The starting design was an antibody Fv modelled against a DUF402 domain-containing protein from Bacillaceae. It sat across a mostly helical face of the target and reached onto a neighboring strand. All structures and binding outcomes here are computational predictions, not experimental measurements.

Target sequence: MTHQMVGDTVRIKSLKHCGSFHRSWAKTEVVHHTAEEFIGVNEKTLVTEADGTQWITQQAAVCFFWPDRWYNVIALEGENDWAFYCNIASPYVQKDGNQFVYIDYDIDYFVDQNGFGHLLDMDEFRLNSSEKGYPAYVMNAVENALLEIQRRHHEKEGVFAPGVVSAWLGLYRQFHS

Starting design: VH: QVQLVQSGAEVKKPGSSVKVSCKASGGLLINFRFSWVRQAPGQGLEWMGWISPLFGRTNYAQKFQGRVIITADESSNTAYMELNSLKSEDTAVYYCAKFIFGFVIKKGGLTFNYEDIWGQGTMVTVSS VL: DIVLTQTPLSLPVSLGDQASISCRSSQSVQSSYGINYLHWYLQKPGQSPKLLIYKASNRYSGVPDRFSGSGSGTDFTLKISRVEAEDLGVYFCSQDVNLETYTFGAGTKLELK

The two are predicted to dock like this:
Amino acid sequence: MTHQMVGDTVRIKSLKHCGSFHRSWAKTEVVHHTAEEFIGVNEKTLVTEADGTQWITQQAAVCFFWPDRWYNVIALEGENDWAFYCNIASPYVQKDGNQFVYIDYDIDYFVDQNGFGHLLDMDEFRLNSSEKGYPAYVMNAVENALLEIQRRHHEKEGVFAPGVVSAWLGLYRQFHS
Amino acid sequence: QVQLVQSGAEVKKPGSSVKVSCKASGGLLINFRFSWVRQAPGQGLEWMGWISPLFGRTNYAQKFQGRVIITADESSNTAYMELNSLKSEDTAVYYCAKFIFGFVIKKGGLTFNYEDIWGQGTMVTVSS
Amino acid sequence: DIVLTQTPLSLPVSLGDQASISCRSSQSVQSSYGINYLHWYLQKPGQSPKLLIYKASNRYSGVPDRFSGSGSGTDFTLKISRVEAEDLGVYFCSQDVNLETYTFGAGTKLELK
Repeated sequence: MTHQMVGDTVRIKSLKHCGSFHRSWAKTEVVHHTAEEFIGVNEKTLVTEADGTQWITQQAAVCFFWPDRWYNVIALEGENDWAFYCNIASPYVQKDGNQFVYIDYDIDYFVDQNGFGHLLDMDEFRLNSSEKGYPAYVMNAVENALLEIQRRHHEKEGVFAPGVVSAWLGLYRQFHS
Repeated sequence: QVQLVQSGAEVKKPGSSVKVSCKASGGLLINFRFSWVRQAPGQGLEWMGWISPLFGRTNYAQKFQGRVIITADESSNTAYMELNSLKSEDTAVYYCAKFIFGFVIKKGGLTFNYEDIWGQGTMVTVSS
Repeated sequence: DIVLTQTPLSLPVSLGDQASISCRSSQSVQSSYGINYLHWYLQKPGQSPKLLIYKASNRYSGVPDRFSGSGSGTDFTLKISRVEAEDLGVYFCSQDVNLETYTFGAGTKLELK
């Protein structure tokens, strides 16, 4: 794995279990990249959906990826506080130097601006796991990821700790002042 | 509020099997990890295993490996615990439980009131 | 498997006494991020167990403030500042730190002298 330098940009692409394209983000700027974690920021970036529909993001997003966790976290700044989209997904792999690829496993754990957690798209996961035949190692990893992200959220640990996401966004904005 | 209601008391002979049911109401069974815990008369609590129905996962305490089978039926919203090759030492009250930090998923996107929920218990008596 | 050892196994008291119950684990029940996943239950005769304290020191809903929990890692204590008749029964510690196996202590019977 080749670490990206601060200020570099990466492309992020998600697939479904079958290998079909799910979604992509054209440009995410590196704020931190080590063997243990990737932190990037994107704003006003092109998103391409599975059906080819494209749109431009309106909010700054702080993105957190880990090479050994079955989730990634997209923090979005809201009016009152941060909202967190925790995608249950395979760990990312790095391709062609500056492209990150992961497999989306349907479920999101969403933490709203008031700190309440919600499970999204559980019905899709139930359908896909049955019809597409997710293997045991996927089912194990998805459950473990959901348990871990919920515990970290409840304990206000890591990305959920007060001030952590704001500090990363602030560092990014210092580069662009 | 989620409630767990268990099947009635059973009297069994040594060497037979028992299957205890645990029906969930106020929530869908597939959304929970359920444990089975037993208590012999005058003794402590003994965790037997859990099932995560949505994920198709079970885990059993080492003591019960090979004798216990935990299953769930989504259509009846019921979990089951089967204990084989019964001995007199298996005489106990058997509980199903959802512990405070298990999954609880609610329709409409609300995820959790983290509740600790136990069934009423099922007495299983093994005697010749 | 993580073994939980409770002491004492029987604790005779008079009403109004302070009571203290110990739970020691064979391995740490503290997560990598510092949270102790050690819990306390009370079981009264003929009833299912009821949660009292979760994550070492947090009182569950409806639990009186005369109950307190403390400890970290492998050594934990439940205290009752002034025992009332409704507190009599058997106390169990439990753990779920790794979410793969759950265990209970053997129990401590709180009973009148």

Residues are numbered sequentially along each chain, with H: marking the heavy chain, L: the light chain, and no prefix the target. In CDR-H2, H:L54 and H:F55 covered a largely nonpolar patch including M122, F125 and L146, while H:R57 joined H:R33 of CDR-H1 in salt bridges to E143. CDR-H3 stretched from H118 to H154. The light chain gathered around R151 and E155.

## Candidate 1: H:103 and L:37

Changing F to M at position H:103 and Y to H at position L:37 was strongly disfavored by the calculation, and the starting design stayed. H:F103, in CDR-H3, had rested on E143, L146, L147 and Q150, and L:Y37, in CDR-L1, on R151. The candidate could not be placed reliably, and neither substitution could be singled out.

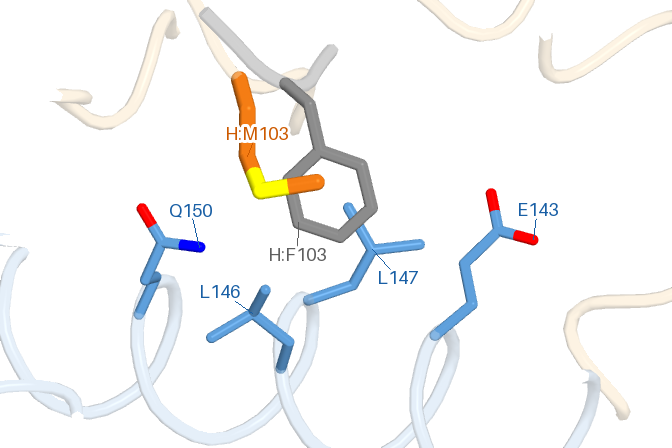
F to M at position H:103 near E143, L146, L147 and Q150, with the old side chain gray, the new one orange and target residues blue. Only one of the repeated predictions is pictured each time, with dashes for its possible hydrogen bonds; the text follows the consensus of the predictions, so the two can differ.

## Candidate 2: H:54

L to F at position H:54 gave a predicted gain. Leucine had touched M122 and R126; phenylalanine kept both and added F125. The broader ring probably covered this patch more fully, and the candidate became the current lead.

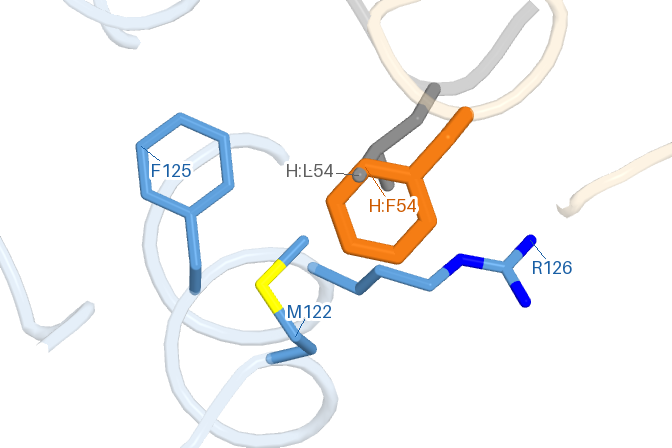
L to F at position H:54, with M122, F125 and R126.

## Candidate 3: H:112

F to Q at position H:112 made little computed difference and was not kept. The CDR-H3 phenylalanine had leaned on Q150, whereas glutamine lay against H154. Among these polar neighbors, a ring seemed unnecessary.

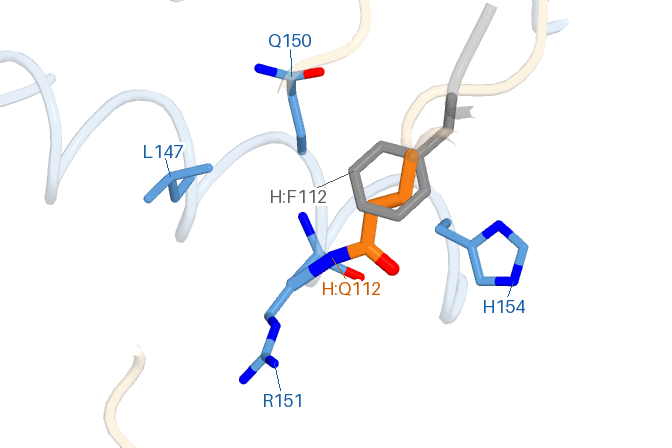
F to Q at position H:112, with L147, Q150, R151 and H154.

## Candidate 4: H:57

R to Q at position H:57 was expected to hurt badly. Arginine had formed a hydrogen bond to N140 and a salt bridge to E143. The shorter, neutral glutamine only rested against M139 and N140, and CDR-L1 contacts also shifted. Losing the charge pair and hydrogen bond was the likely cause, and arginine stayed.

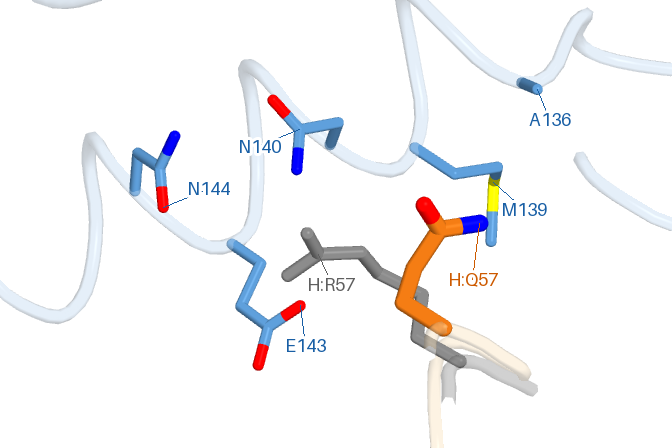
R to Q at position H:57, with A136, M139, N140, E143 and N144.

## Candidate 5: H:57, H:103 and L:37

Together, R to H at position H:57, F to H at position H:103 and Y to E at position L:37 produced a large predicted loss, and none was kept. Their former partners included N140, E143, L147 and R151, but no dependable new arrangement emerged. Histidine is short and mostly uncharged, so it may have shared glutamine's weakness at H:57, though the effects were inseparable.

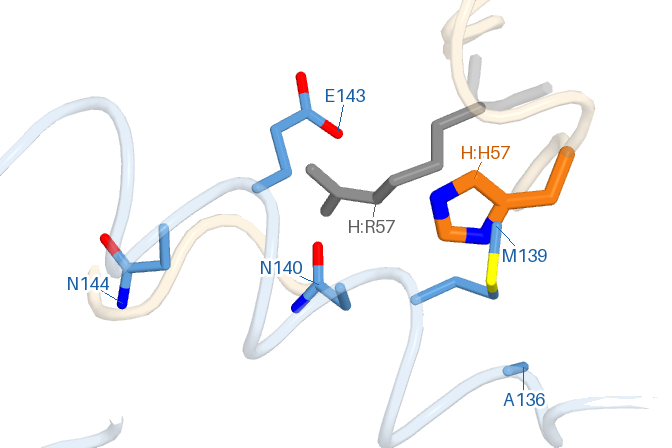
R to H at position H:57, with A136, M139, N140, E143 and N144.

## Candidate 6: H:105 and L:31

With I to V at position H:105 and S to T at position L:31, the prediction hardly moved. In CDR-H3, the shorter valine lost isoleucine's contacts with L119 and M122. In CDR-L1, threonine grazed R151, where serine had no consistent partner. Neither was retained.

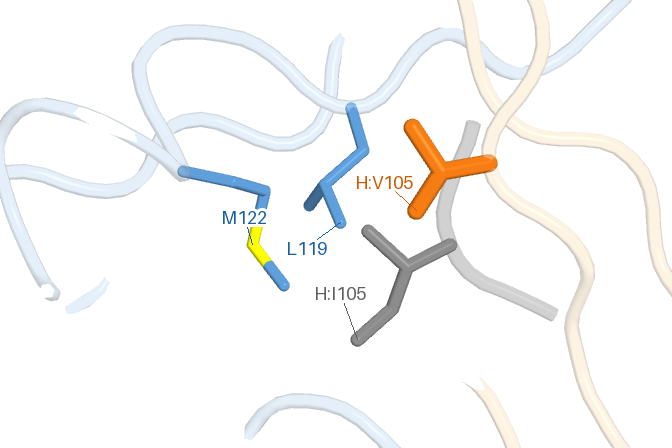
I to V at position H:105, with L119 and M122.

## Candidate 7: H:103

F to T at position H:103 was computed to be about neutral, leaving the lead unchanged. The lead's phenylalanine packed only against L147, and threonine just brushed L147 and Q150. The ring apparently contributed little in this setting.

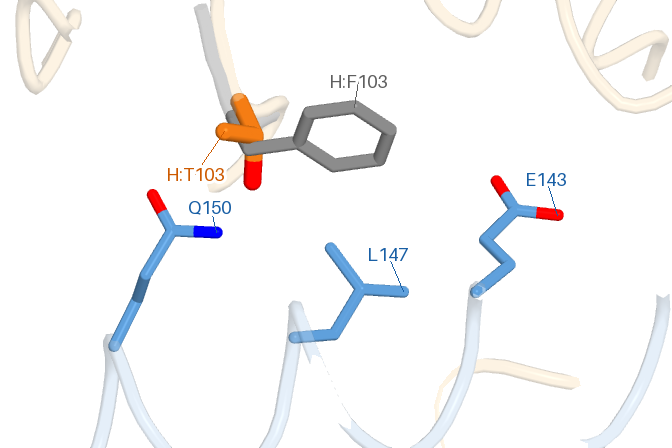
F to T at position H:103, with E143, L147 and Q150.

## Candidate 8: L:97

The calculation was indifferent to V to L at position L:97, which was set aside. Both residues hydrogen-bonded to R151 through the CDR-L3 backbone, which may explain why the side chain mattered little. A new contact between L:Y33 and E155 brought no evident benefit.

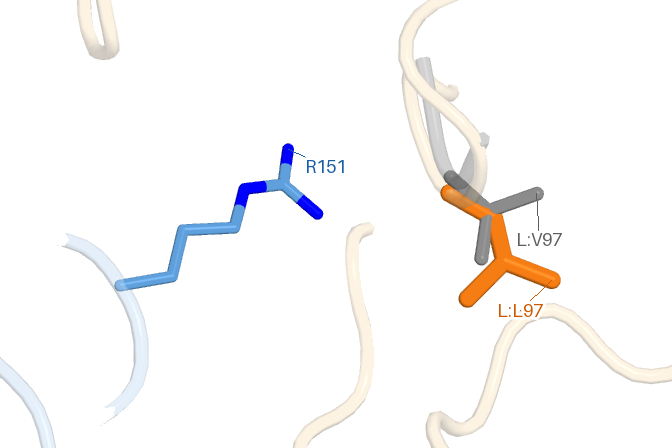
V to L at position L:97, with R151.

## Candidate 9: H:55

F to W at position H:55 was computed to be highly unfavorable and was dropped. Phenylalanine had nestled among F125, M139, E143 and L146. Tryptophan lost M139 but reached I107, M122 and V142. Broader contact did not explain the loss; perhaps the larger ring fitted awkwardly between the helices.

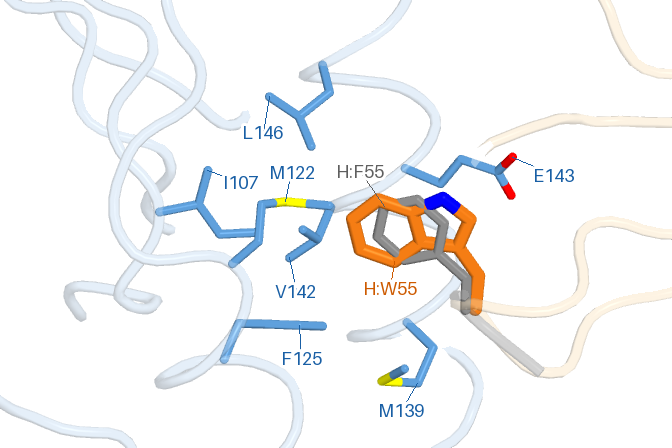
F to W at position H:55, with I107, M122, F125, M139, V142, E143 and L146.

## Candidate 10: H:109 and L:99

G to P at position H:109, paired with L to F at position L:99, was favored by the calculation. Glycine had skimmed G117 and H118; proline packed against H118, and neighboring H:L110 settled onto G117. In CDR-L3, phenylalanine kept leucine's contacts with L147 and R151 and added N144 and E148. A stiffer CDR-H3, wider coverage of the helix, or both may have helped. The pair entered the current lead.

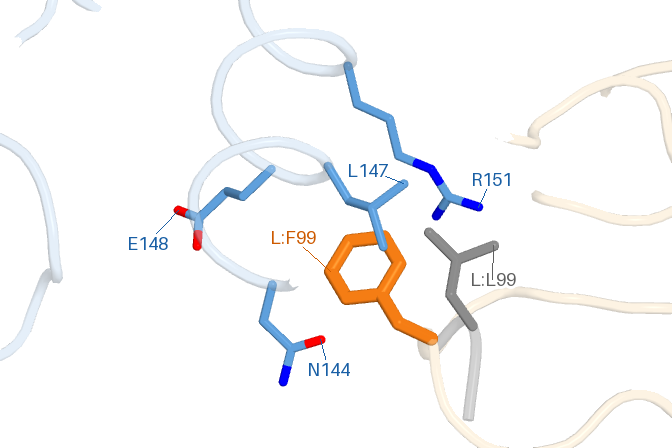
L to F at position L:99, with N144, L147, E148 and R151.

## Candidate 11: H:110

L to F at position H:110 brought a large predicted loss, so leucine remained. Phenylalanine preserved the backbone hydrogen bond with G117 but traded L119 for Y109 and H118. Meanwhile, L:D96 and L:V97 lost their backbone hydrogen bonds to R151, suggesting that the bulkier ring disturbed the wider fit.

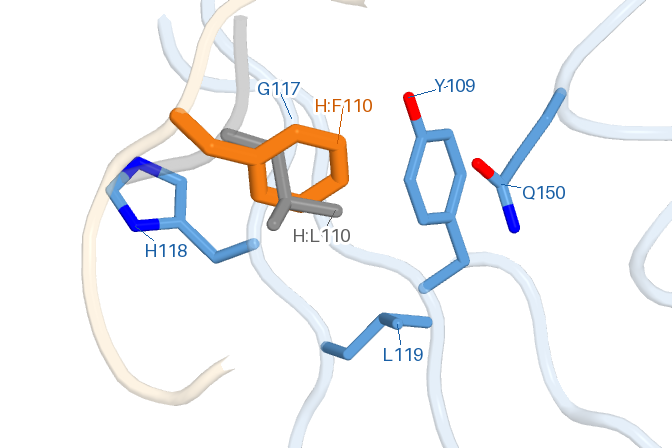
L to F at position H:110, with Y109, G117, H118, L119 and Q150.

## Candidate 12: L:37

Y to Q at position L:37 was heavily disfavored by the calculation and was discarded. Tyrosine had lain against R151, while glutamine found no lasting partner. L:D96 also lost its salt bridge and hydrogen bond to R151, and L:Y33 left R152. The tyrosine ring probably helped hold R151 in place, which could also account for candidates 1 and 5, where it was replaced.

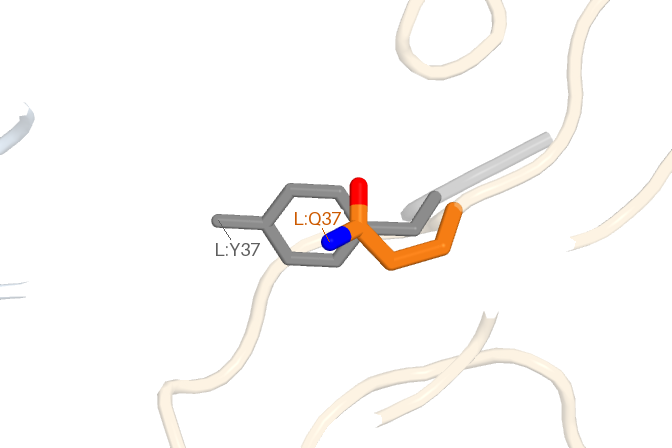
Y to Q at position L:37, with the old binder overlaid on the new pose and no target residue close enough to draw.

## Candidate 13: H:56, H:101 and L:35

The combination of G to R at position H:56, F to G at position H:101 and I to T at position L:35 was expected to help. In CDR-H2, arginine hydrogen-bonded to S129 where glycine had no steady contact, although it approached the like-charged R126. In CDR-H3, glycine gave up a faint contact with R151. In CDR-L1, threonine kept isoleucine's packing on E155 and added a hydrogen bond.

Elsewhere, H:F103 reached L119, L:K55 hydrogen-bonded to H154, and H:F55 left M139. The new polar contacts plausibly outweighed the costs, but no substitution was isolated. All three joined the current lead.

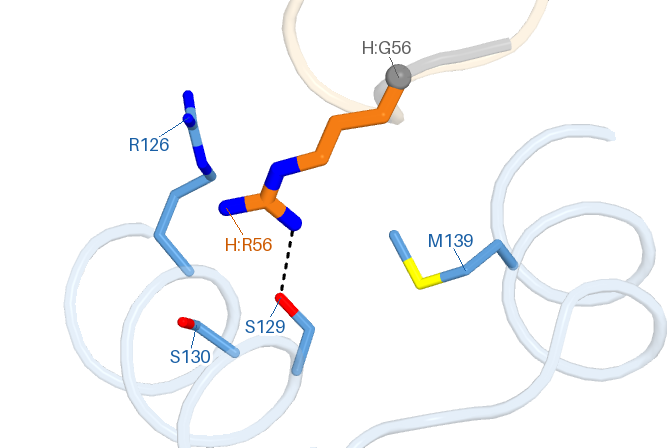
G to R at position H:56, with R126, S129, S130 and M139.

## Candidate 14: H:106

K to D at position H:106 yielded no clear predicted gain or loss and was not adopted. Lysine had only grazed L119 and M122, and aspartate grazed L119. With no charged partner for this CDR-H3 residue, reversing its charge seemed to matter little.

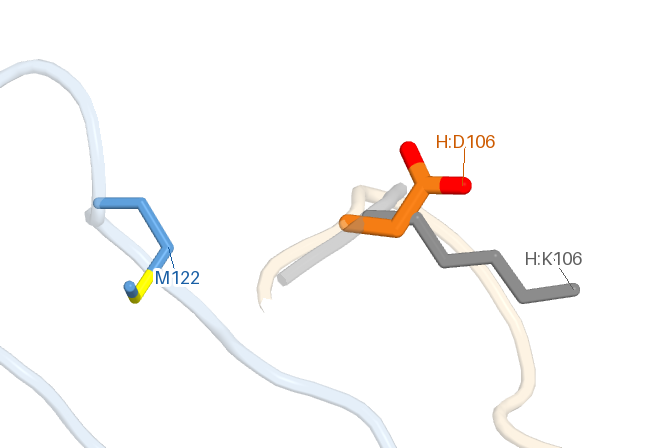
K to D at position H:106, with M122.

## Candidate 15: H:103

F to L at position H:103 left the computed outcome about level, and phenylalanine stayed. Leucine kept L146 and L147 but relinquished L119 and Q150. H:I105 also left M122, and H:Y114 lost a hydrogen bond to H154. As with threonine, reduced contact carried no clear cost.

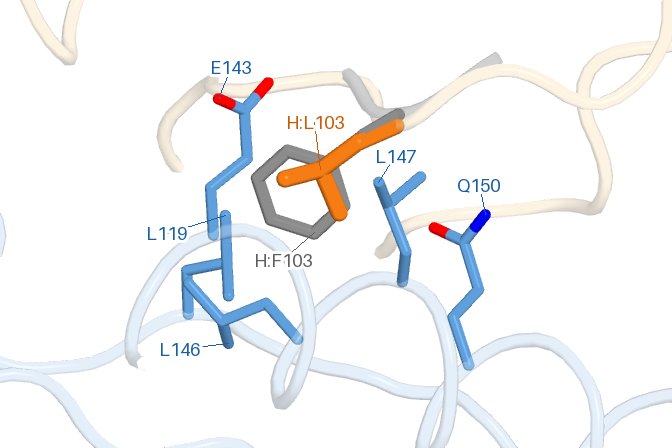
F to L at position H:103, with L119, E143, L146, L147 and Q150.

## Candidate 16: H:105

Tested alone, I to V at position H:105 was expected neither to help nor to hurt, and was not kept. Isoleucine had touched M122, while valine touched both L119 and M122. Either branched side chain appeared adequate.

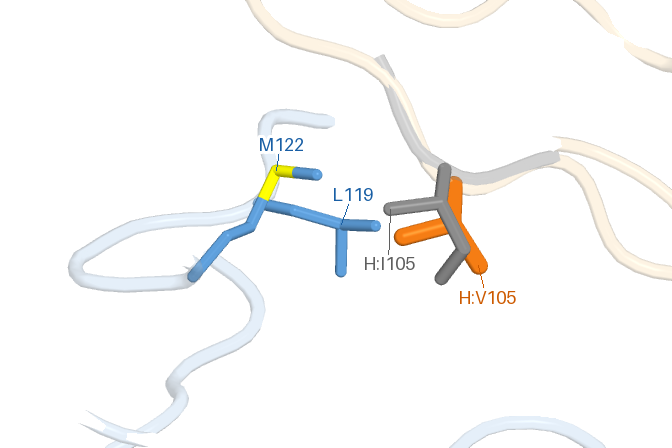
I to V at position H:105, with L119 and M122.

## The resulting design

Candidate 13 was the best overall, with a confidently modelled interface and a large predicted gain over the start. It carried H:F54, H:R56, H:G101, H:P109, L:T35 and L:F99.

Final design: VH: QVQLVQSGAEVKKPGSSVKVSCKASGGLLINFRFSWVRQAPGQGLEWMGWISPFFRRTNYAQKFQGRVIITADESSNTAYMELNSLKSEDTAVYYCAKFIGGFVIKKGPLTFNYEDIWGQGTMVTVSS VL: DIVLTQTPLSLPVSLGDQASISCRSSQSVQSSYGTNYLHWYLQKPGQSPKLLIYKASNRYSGVPDRFSGSGSGTDFTLKISRVEAEDLGVYFCSQDVNFETYTFGAGTKLELK

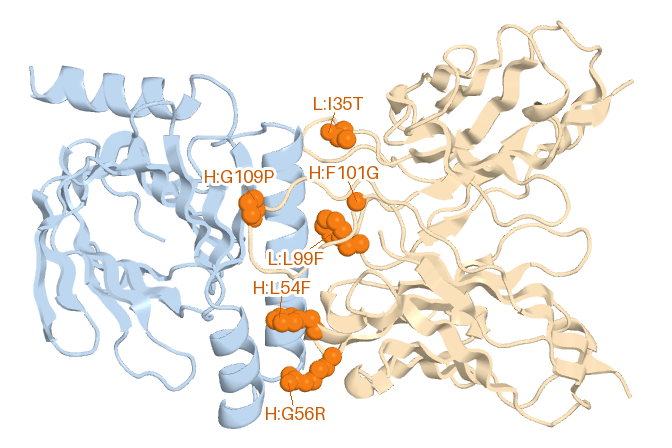
The final complex, with the target pale blue, the binder pale orange and side chains differing from the start as orange spheres.

## What the predictions favored

The predictions favored phenylalanines at H:54 and H:55 over the patch around F125, and arginine at H:57 to engage N140 and E143. At R151, they favored tyrosine at L:37, alongside the L:D96 salt bridge and CDR-L3 backbone hydrogen bonds. Leucine suited H:110, against the strand at G117 and L119.

Proline at H:109 and phenylalanine at L:99 were favored as a pair. Hydrogen-bonding side chains at H:56 and L:35, facing S129 and E155, were favored as a set with glycine at H:101. Positions H:103, H:105, H:106, H:112 and L:97 tolerated the single substitutions tried.

The calculations argued against removing the charge at H:57, replacing the ring at L:37 with a smaller polar group, or enlarging H:55 or H:110, even when that reached more of the target.